Researcher: An arginine sits between a histidine and an isoleucine in a loop of our target, a DUF7736 domain-containing protein from Lactococcus lactis. The binder is an antibody Fv.

Target: MTKIANNKLITKRDLAILTAYTGYMFGEFLDFHEYSEELLGHRIFTNEYKNIELTKKLHKCSKQDFLELHEKLIQEAEK

Starting design: VH: QVQLQQSGAELSKPGASVKMSCKASGYSFTFYSMHWIKQRPGQGLEWIGYINLRVNVTEYNQNFKDKATLTADKSSSTAYMELSSLTSEDSAVYYCARFVSKSHYWGQGTTLTVSS VL: DIQLTQSPSSLAVSAGDNVTMSCKSSQSLYDELLGDSPLAWYQQKPGQSPKLLIYWYKPGNSGVPDRFTGSGSGTDFTLTISRVQVEDLAIYYCHQDGSPGTFGGGTKLEIK

Modelled complex:
């Protein structure tokens, strides 16, 4: 049985995690925005993303998700 | 189904402390924030703060920073709120709630009576 | 912090009437990038916890009758109840879910 091809190695959520952790846009803003509101547990008005304190908070709070994503990608690369 | 079950009514004296609980079921407890809300008799709703174990964050309304302490126990899926230095102004119904975008769930409330 | 001011503080109507109530925000809730102004409306019946009626334009929880509608944007929001029923006796609160989240002072609806 052949290995199932990786149709979608990186998901929309994975790109949102990368964006929140690094501060660089890796995907669609709406996916990042949805993840960020889920992560922080409240609404974020989009003009708040100009505030460096929000960016620092997103970096800190997304760290565990980023580490799990890294582990997922390492495992996929080793296949 | 999401369910938030709060501890029973409390009767306390001024100056004491009280700790009430909110047990969550039907979802991944550590993944979402738990909010706490105060409602004095015949009055409106006042946000106290939230706790989120996933990101190890606790945030408070400035009016409650010296009054409320939010904690949680991951293993029992239970959030706690402790109120200190009780006064008659603390007599209220206290709700726990989960606000996730368009999904809002509330506990049944815990009534605290502080009487001298 | 964003303050929400509700009016009137109370009103009494007959069953079958149409009613409106207002919620005004101290700051605009309009998001230019997303094109929305989400504001929540809660119903709290005597002795019960609050129940989400409307989030932005959509019913919050299952079982919300379609006679409850939300409208408005920016700083001015309206909850409309068409053909008020006796079971609509409640206090209605508006809520914004930013940080910190805030509630309006409530509008008490009584049925004559």
């Amino acid at each position: 049985m052949t290995k199932i091809a990786n149709n979608k190695l990186i998901t929309k959520r994975d790109l949102a995690i990368l964006t929140a952790y690094t501060g660089y846009m890796f995907g669609e803003f709406l996916d990042f925005h949805e993840y960020s509101e889920e992560l922080l547990g409240h609404r974020i008005f989009t003009n708040e993303y100009k505030n460096i304190e929000l960016t620092k908070k997103l970096h800190k709070c997304s760290k565990q998700d980023f580490l799990e994503l890294h582990e997922k990608l390492i495992q996929e690369a080793e296949k | 189904q999401v369910q938030l079950q709060q501890s029973g009514a409390e009767l306390s004296k001024p100056g004491a402390s009280v700790k009430m609980s909110c047990k969550a079921s039907g979802y991944s407890f550590t993944f979402y924030s738990m909010h706490w809300i105060k409602q004095r008799p015949g009055q409106g709703l006042e946000w106290i703060g939230y706790i989120n174990l996933r990101v190890n964050v606790t945030e408070y309304n400035q009016n409650f920073k010296d009054k409320a302490t939010l904690t949680a126990d991951k293993s029992s899926s239970t959030a706690y709120m402790e109120l200190s230095s009780l006064t008659s102004e603390d007599s209220a119904v206290y709700y726990c709630a989960r606000f996730v975008s368009k999904s809002h769930y509330w506990g049944q409330g815990t009534t605290l009576t502080v009487s001298s | 912090d964003i303050q929400l001011t509700q009016s009137p503080s109370s009103l009494a109507v007959s069953a079958g009437d149409n009613v409106t109530m207002s919620c005004k925000s101290s700051q605009s809730l309009y998001d230019e990038l997303l094109g929305d102004s989400p504001l929540a409306w809660y119903q709290q019946k005597p002795g019960q916890s609050p129940k989400l009626l409307i989030y932005w334009y959509k019913p919050g929880n299952s079982g919300v009758p379609d006679r409850f509608t939300g409208s408005g944007s920016g700083t001015d929001f309206t909850l409309t109840i068409s053909r008020v029923q006796v079971e609509d006796l409640a206090i209605y609160y508006c809520h914004q879910d930013g940080s910190p989240g805030t509630f309006g002072g409530g509008t008490k609806l009584e049925i004559k």

Modeller: That is Arg43, numbering sequentially along each chain. Every structure and binding outcome here is a computer prediction, not a measurement. Antibody residues carry a VH or VL label; the rest are the target's.

Researcher: The first mutant combines VH R54T and VL S99G. VH Arg54 forms a salt bridge with Asp65 and rests against Leu39, near the like-charged Arg13. VL Ser99 lies against His42.

Modeller: Predicted affinity decreases sharply, and no reliable binding mode emerges. Both side chains shrink, possibly giving up contacts in two places, but their effects can't be separated. The starting design remains the template, our best so far.

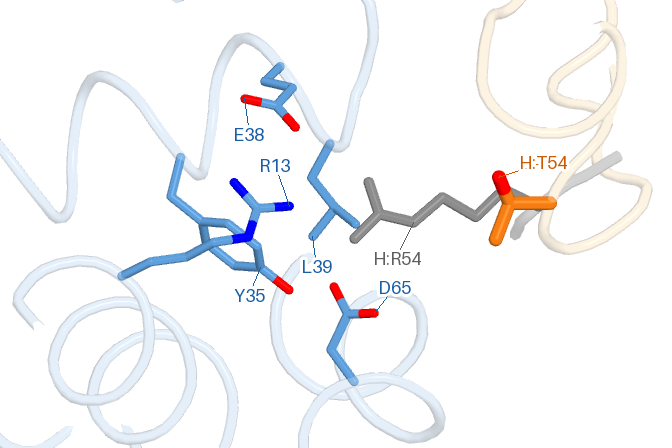
VH R54T overlaid on the earlier pose near Arg13, Leu39 and Asp65, with the old side chain gray, the new orange and target residues blue. Only one of the repeated predictions is pictured each time, with dashes for its possible hydrogen bonds; the discussion ignores those that don't recur across predictions.

Researcher: What about VL L29S and D31H, in CDR-L1? VL Leu29 leans on Phe45. VL Asp31 pairs with Arg43 and hydrogen-bonds to Thr46, including its backbone.

Modeller: A large predicted loss, with no dependable pose. Serine offers little to an aromatic ring, and histidine lacks the carboxylate, so either could loosen the hold on the target's loop.

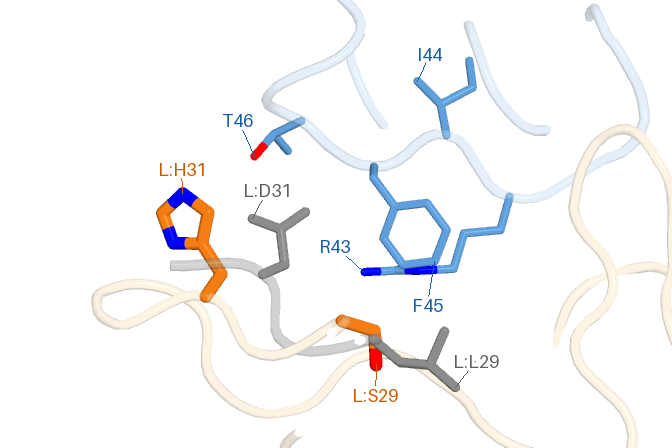
VL D31H and L29S overlaid on the earlier pose beside Arg43, Phe45 and Thr46.

Researcher: Next come VH S33T and VL L29V. VH Ser33 grazes Leu40 and Gly41, while VL Leu29 has that Phe45 contact.

Modeller: Predicted binding is reduced, and the placement is uncertain. Both new side chains branch close to the backbone; threonine may crowd the target, or valine may fall short of Phe45.

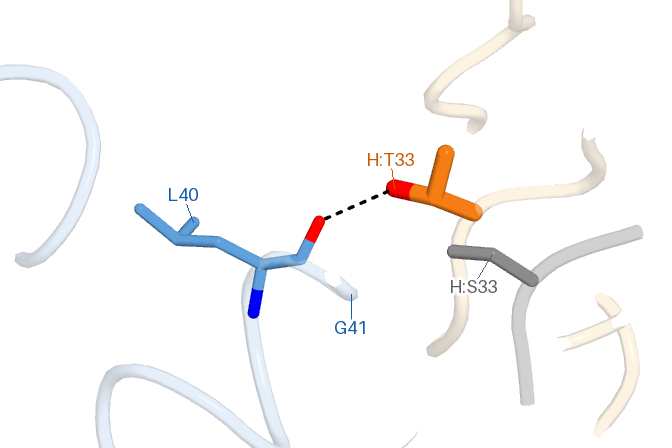
VH S33T with target Leu40 and Gly41.

Researcher: Take VH F31Y, V57L and E59W with VL P38E. VH Phe31 brushes Glu38, VH Val57 has no lasting contact, VH Glu59 pairs with Lys57, and VL Pro38 sits against Arg43.

Modeller: This mutant is less likely to bind, by the model, which finds no convincing pose. Removing a salt bridge or a loop-stiffening proline could be costly, though any of the four might be responsible.

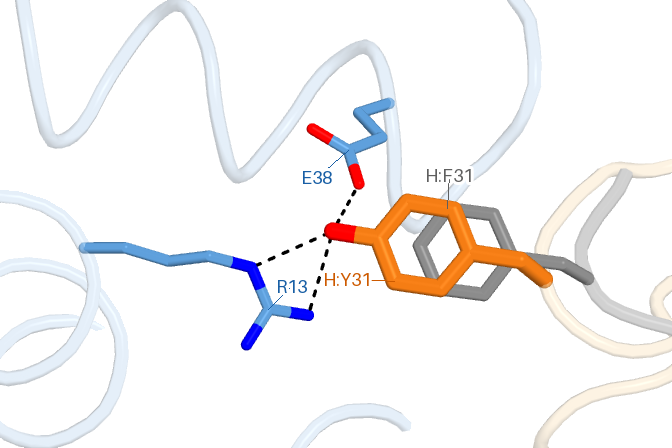
VH F31Y with target Arg13 and Glu38.

Researcher: And VH V55T with VL G98A? VH Val55 touches Cys61; VL Gly98 only skims His42, Arg43 and Phe45.

Modeller: Predicted affinity increases, and this becomes the template. VH Thr55 keeps the Cys61 contact, while VL Ala98 now meets Phe45. A methyl group against that ring is a plausible benefit, although the threonine may contribute.

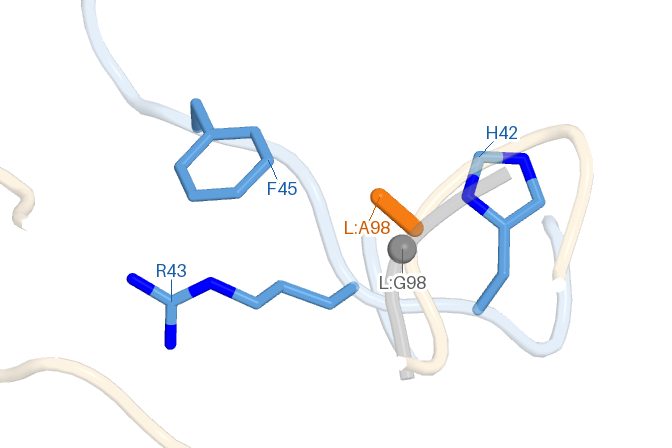
VL G98A with target His42, Arg43 and Phe45.

Researcher: Now VH N52H and F99R. VH Asn52 lightly touches Leu39 and Cys61, and VH Phe99, in CDR-H3, does the same with Gly41 and His42.

Modeller: A predicted gain, so both substitutions join the template. VH His52 settles against Cys61. VH Arg99 forms a salt bridge with Glu37, lies along His42 and hydrogen-bonds to its backbone. Both seem to turn marginal contacts into useful ones, and arginine offers a charge and hydrogen-bond donors that phenylalanine lacks.

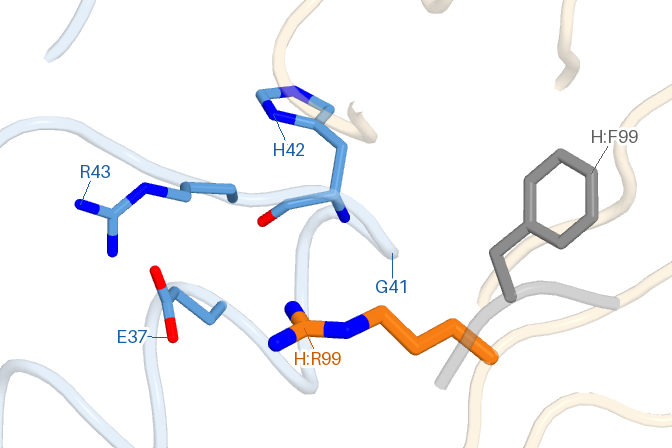
VH F99R with target Glu37, Gly41, His42 and Arg43.

Researcher: How do VH S101E and VL D36F fare? VH Ser101 has no regular partner, and VL Asp36 makes a salt bridge with Arg43.

Modeller: Predicted binding is greatly reduced. Neither new residue engages the target. VH Tyr32 also loses its packing with Asp65 and VL Leu29 a backbone bond to Arg43, despite new contacts from VH His52 and VL Asp97. Removing a negative charge beside Arg43 without supplying another there may be the problem.

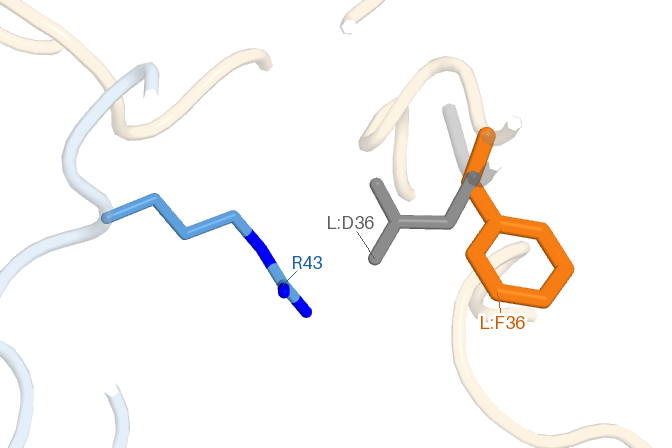
VL D36F with target Arg43.

Researcher: Consider VL D31N and D97G. In this template VL Asp31 nestles against Thr46 and hydrogen-bonds to it, and VL Asp97 bonds backbone to backbone with Arg43.

Modeller: The model makes binding far less likely and cannot place the antibody with confidence. Two negative charges disappear near the target's loop, and glycine may make CDR-L3 too flexible to hold its backbone bond.

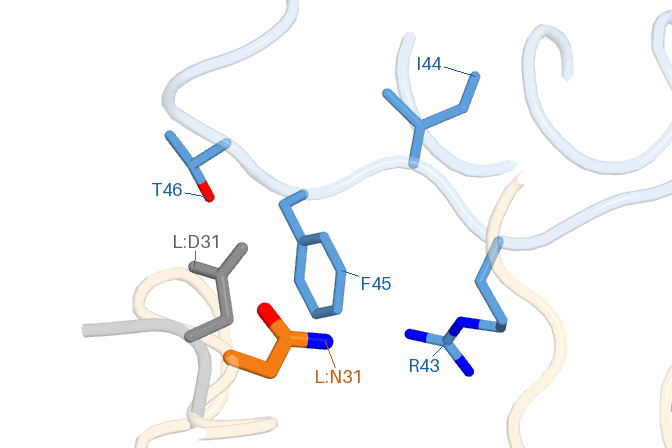
VL D31N with target Arg43, Ile44, Phe45 and Thr46.

Researcher: Suppose VL D31N comes with VL S99N instead. The old residues hold Thr46 and touch His42, respectively.

Modeller: Predicted affinity falls steeply, and the antibody docks differently. VL Asn31 retains only the bond to the Thr46 backbone, while VL Asn99 bonds to Asn47. An amide may be a poor stand-in for the carboxylate, though the second substitution could also move the pose.

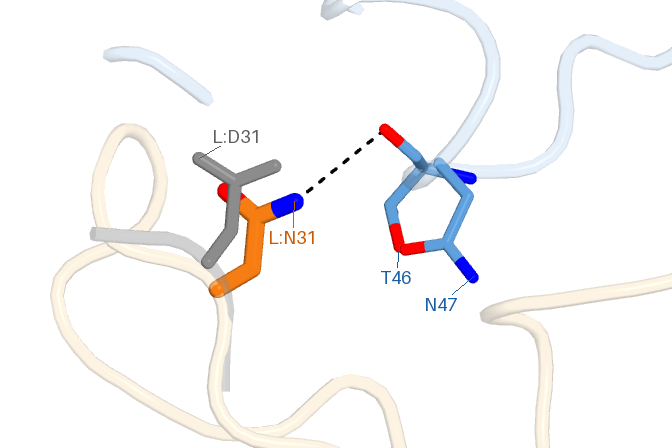
VL D31N with target Thr46 and Asn47, the old binder overlaid on the new pose.

Researcher: What of two tryptophans, VH Y50W and VL D31W? VH Tyr50 rests on His42 and hydrogen-bonds to Lys57; VL Asp31 has its bonds to Thr46.

Modeller: The predicted loss is large, and no trustworthy pose remains. Tryptophan is bulkier than either residue and has no side-chain oxygen to accept a hydrogen bond, which may matter at either position.

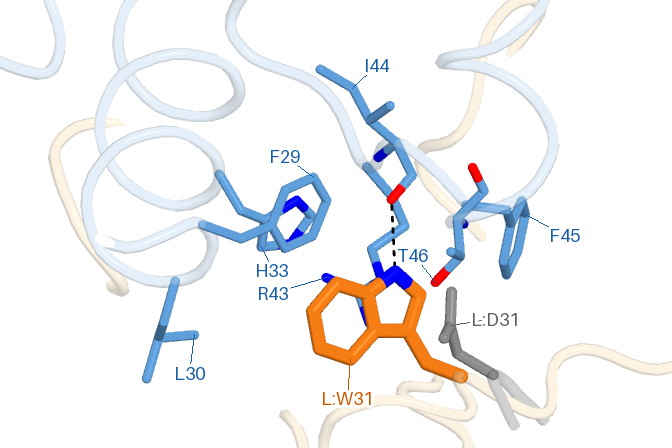
VL D31W with target Phe29, His33, Arg43 and Thr46.

Researcher: Then VH Y50N and T55D. VH Tyr50 contacts His42 and Lys57, and VH Thr55 by now just brushes Lys60 and Cys61.

Modeller: Predicted binding is essentially unchanged, so the template stays. VH Asn50 hydrogen-bonds to the Leu40 backbone, perhaps offsetting the tyrosine's lost contacts. VH Asp55 remains as peripheral as the threonine.

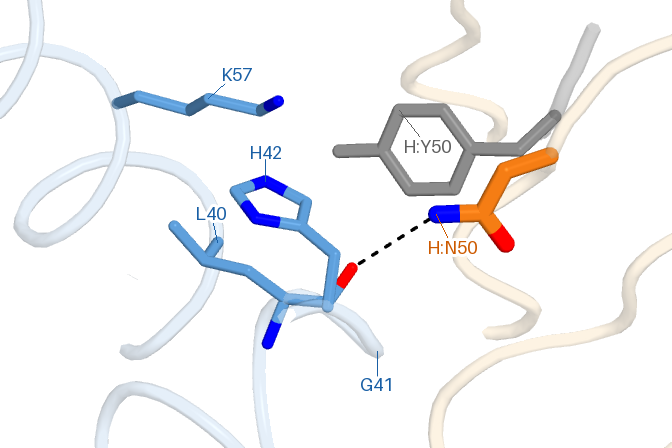
VH Y50N with target Leu40, Gly41, His42 and Lys57.

Researcher: Here VH R54Y accompanies VL D31N. VH Arg54 now lies against Gln64 while pairing with Asp65, and VL Asp31 grips Thr46.

Modeller: Predicted affinity decreases greatly, and the pose changes. VH Tyr54 finds no stable partner, and VL Asn31 hardly reaches Thr46. Every mutant with this asparagine has fared poorly, which points to a need for aspartate, although the substitution never appears alone.

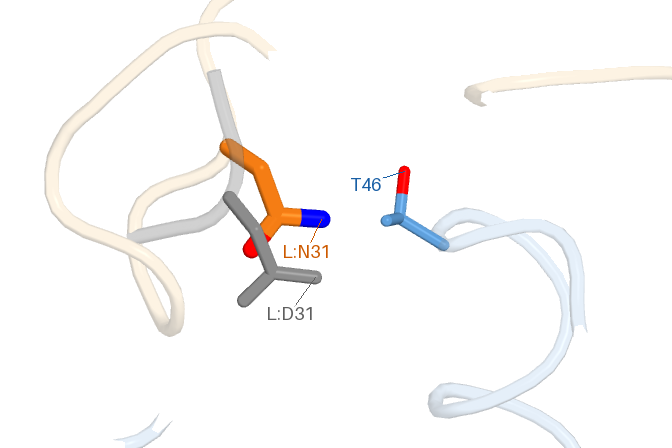
VL D31N with target Thr46, the old binder overlaid on the new pose.

Researcher: What happens with VL D97E and A98T? VL Asp97 makes the backbone bond with Arg43, and VL Ala98 touches Phe45.

Modeller: There is no clear predicted gain or loss, and neither is kept. VL Glu97 preserves the bond, both new residues lean on Arg43, and VL Thr98 still meets Phe45. VL Pro38 gains contact with Phe45, while VL Leu29 loses its backbone bond to Arg43. Modest enlargement appears to be tolerated here.

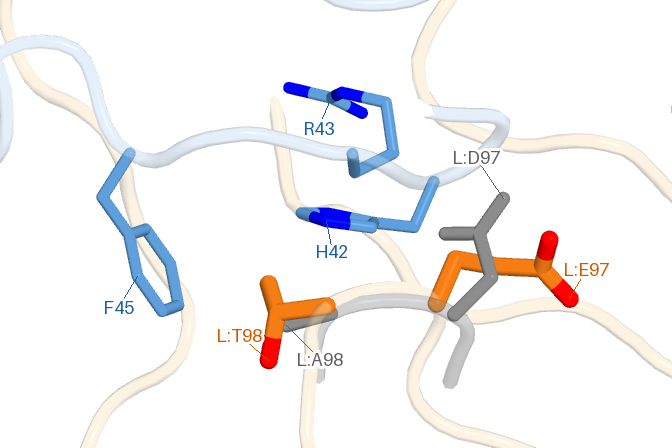
VL A98T and D97E with target His42, Arg43 and Phe45.

Researcher: Next are VH R54Q and K102D with VL P59T and G101L. VH Arg54 contacts Gln64 and Asp65; the other three have no consistent target contact.

Modeller: Predicted binding is improved, and all four enter the template. VH Gln54 stays against Gln64 without the Asp65 salt bridge, so that bridge is dispensable here. VH Asp102 pairs with Arg43, while VL Asp36 and VL Leu29 lose their bonds to it. VL Leu101 grazes His42, and VL Thr59 stays clear of the target.

Elsewhere, VH Ser33 and VH His52 gain bonds to the Leu40 and Leu39 backbones, and VH Val57 reaches Lys57. Reversing a positive charge near Arg43 is an attractive explanation, but no substitution is isolated.

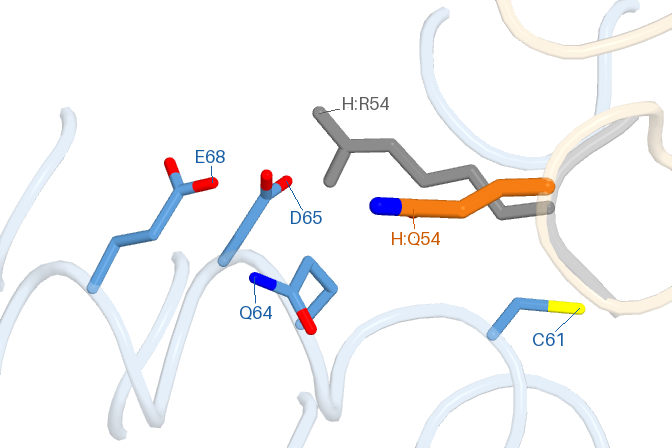
VH R54Q with target Cys61, Gln64, Asp65 and Glu68.

Researcher: And VL L34V with P38Y? VL Leu34 lies against His33 and Thr46, and VL Pro38 against Arg43 and Phe45.

Modeller: Predicted affinity holds about level, leaving the template as it is. VL Tyr38 hydrogen-bonds to His33, Glu37 and the Ile44 backbone, and covers Arg43 through Phe45. However, VL Val34 draws back from its partners and VH His52 loses its Leu39 bond, so the changes may cancel.

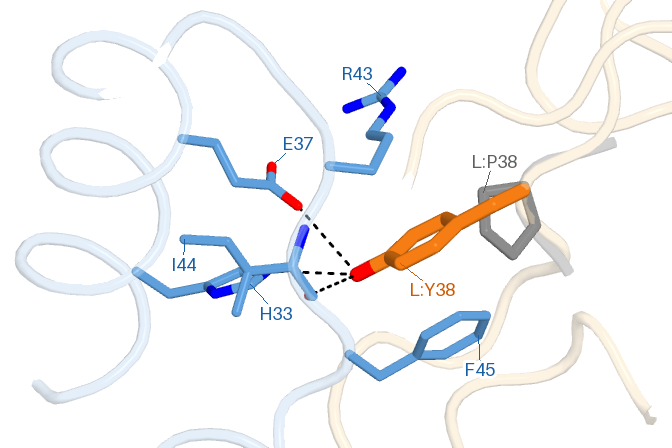
VL P38Y with target His33, Glu37, Arg43, Ile44 and Phe45.

Researcher: This mutant has VL L29G, L33F, A98G and S99R. VL Leu29 now only skims Phe45, VL Leu33 touches Phe29 and Thr46, VL Ala98 meets Arg43 and Phe45, and VL Ser99 meets His42.

Modeller: By the model, it is much less likely to bind. VL Phe33 loses Phe29 and VL Gly98 makes only faint contacts, although VL Gly29 still skims Phe45 and VL Arg99 stays on His42. VL Asp97 loses its backbone bond and salt bridge with Arg43, and VL Ile2 leaves Phe45. The glycines may slacken both loops, and the added positive charge may disfavor Arg43.

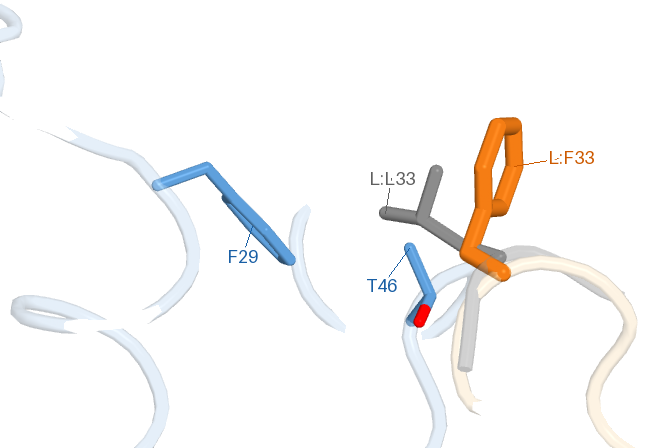
VL L33F with target Phe29 and Thr46.

Researcher: What about VH R99E with VL L29Q? VH Arg99 pairs with Glu37 and lies over Gly41 and His42, close to the like-charged Arg43. VL Leu29 brushes Phe45.

Modeller: That brings a large predicted loss. VH Glu99 merely grazes Gly41, and VL Gln29 stays marginal. VH Tyr32 loses Arg13, Glu38 and Leu39, while VH Thr55 gains packing with Cys61 and VL Asp31 a bridge to Arg43. Glutamate probably repels Glu37, outweighing any relief near Arg43.

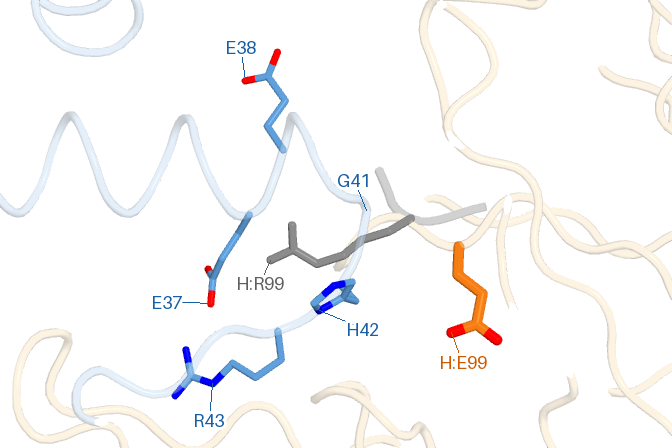
VH R99E with target Glu37, Glu38, Gly41, His42 and Arg43.

Researcher: And VH R99P with VL A98L? VH Arg99 holds Glu37, Gly41 and His42; VL Ala98 sits against Arg43 and Phe45.

Modeller: Predicted affinity drops heavily, with no credible pose. Proline cannot make the salt bridge and may distort CDR-H3, while leucine may be too large for a spot that accepts alanine or threonine.

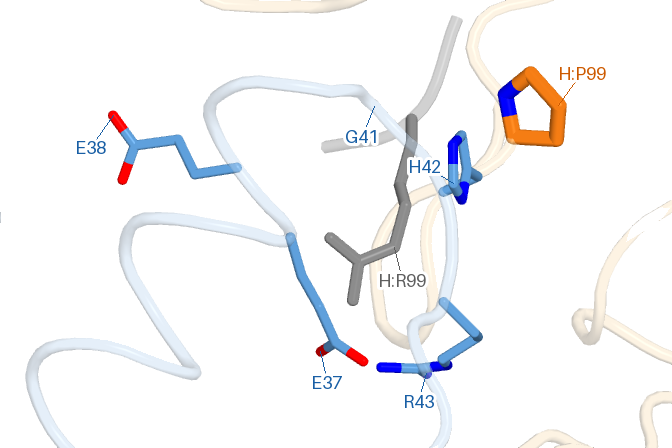
VH R99P overlaid on the earlier pose near Glu37, Gly41, His42 and Arg43.

Researcher: Which design comes out best overall?

Modeller: The template carrying VH N52H, R54Q, V55T, F99R and K102D with VL P59T, G98A and G101L. Its predicted binding is far better than the starting design's, and its interface is modelled confidently.

Final design: VH: QVQLQQSGAELSKPGASVKMSCKASGYSFTFYSMHWIKQRPGQGLEWIGYIHLQTNVTEYNQNFKDKATLTADKSSSTAYMELSSLTSEDSAVYYCARRVSDSHYWGQGTTLTVSS VL: DIQLTQSPSSLAVSAGDNVTMSCKSSQSLYDELLGDSPLAWYQQKPGQSPKLLIYWYKTGNSGVPDRFTGSGSGTDFTLTISRVQVEDLAIYYCHQDASPLTFGGGTKLEIK

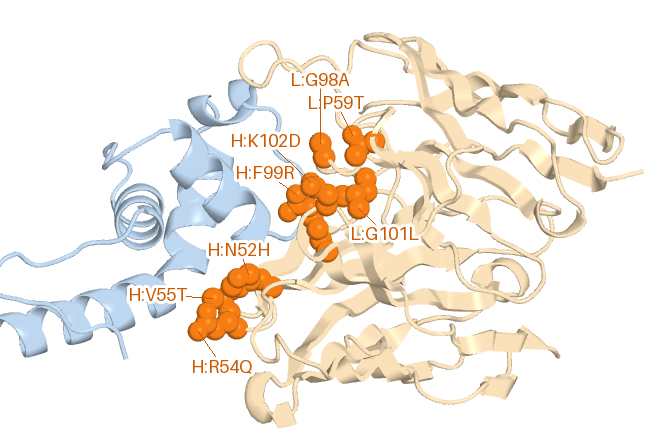
The final complex, with the target pale blue, the binder pale orange and side chains that differ from the start as orange spheres.

Researcher: So what does this target want from a binder?

Modeller: The predictions favor a close fit around its Gly41 to Thr46 stretch. Arg43 takes acidic partners at VH 102 and VL 97, plus a backbone bond from the latter. Thr46 suits aspartate at VL 31, flanked by leucines at VL 33 and 34. Phe45 suits a small side chain at VL 98, and Glu37 suits arginine at VH 99.

Alongside, VH Ser33, His35 and His52 hydrogen-bond to the target's backbone, VH Tyr32 bonds to Arg13 and Asp65, and VH Glu59 pairs with Lys57. VH 50 and 55 and VL 38 allow some variety.

The predictions argue against replacing VL Asp31 or VH Arg99, stripping negative charge from around Arg43, or putting glycine into the contacting VL loops. Since every mutant combines substitutions, these preferences remain inferences.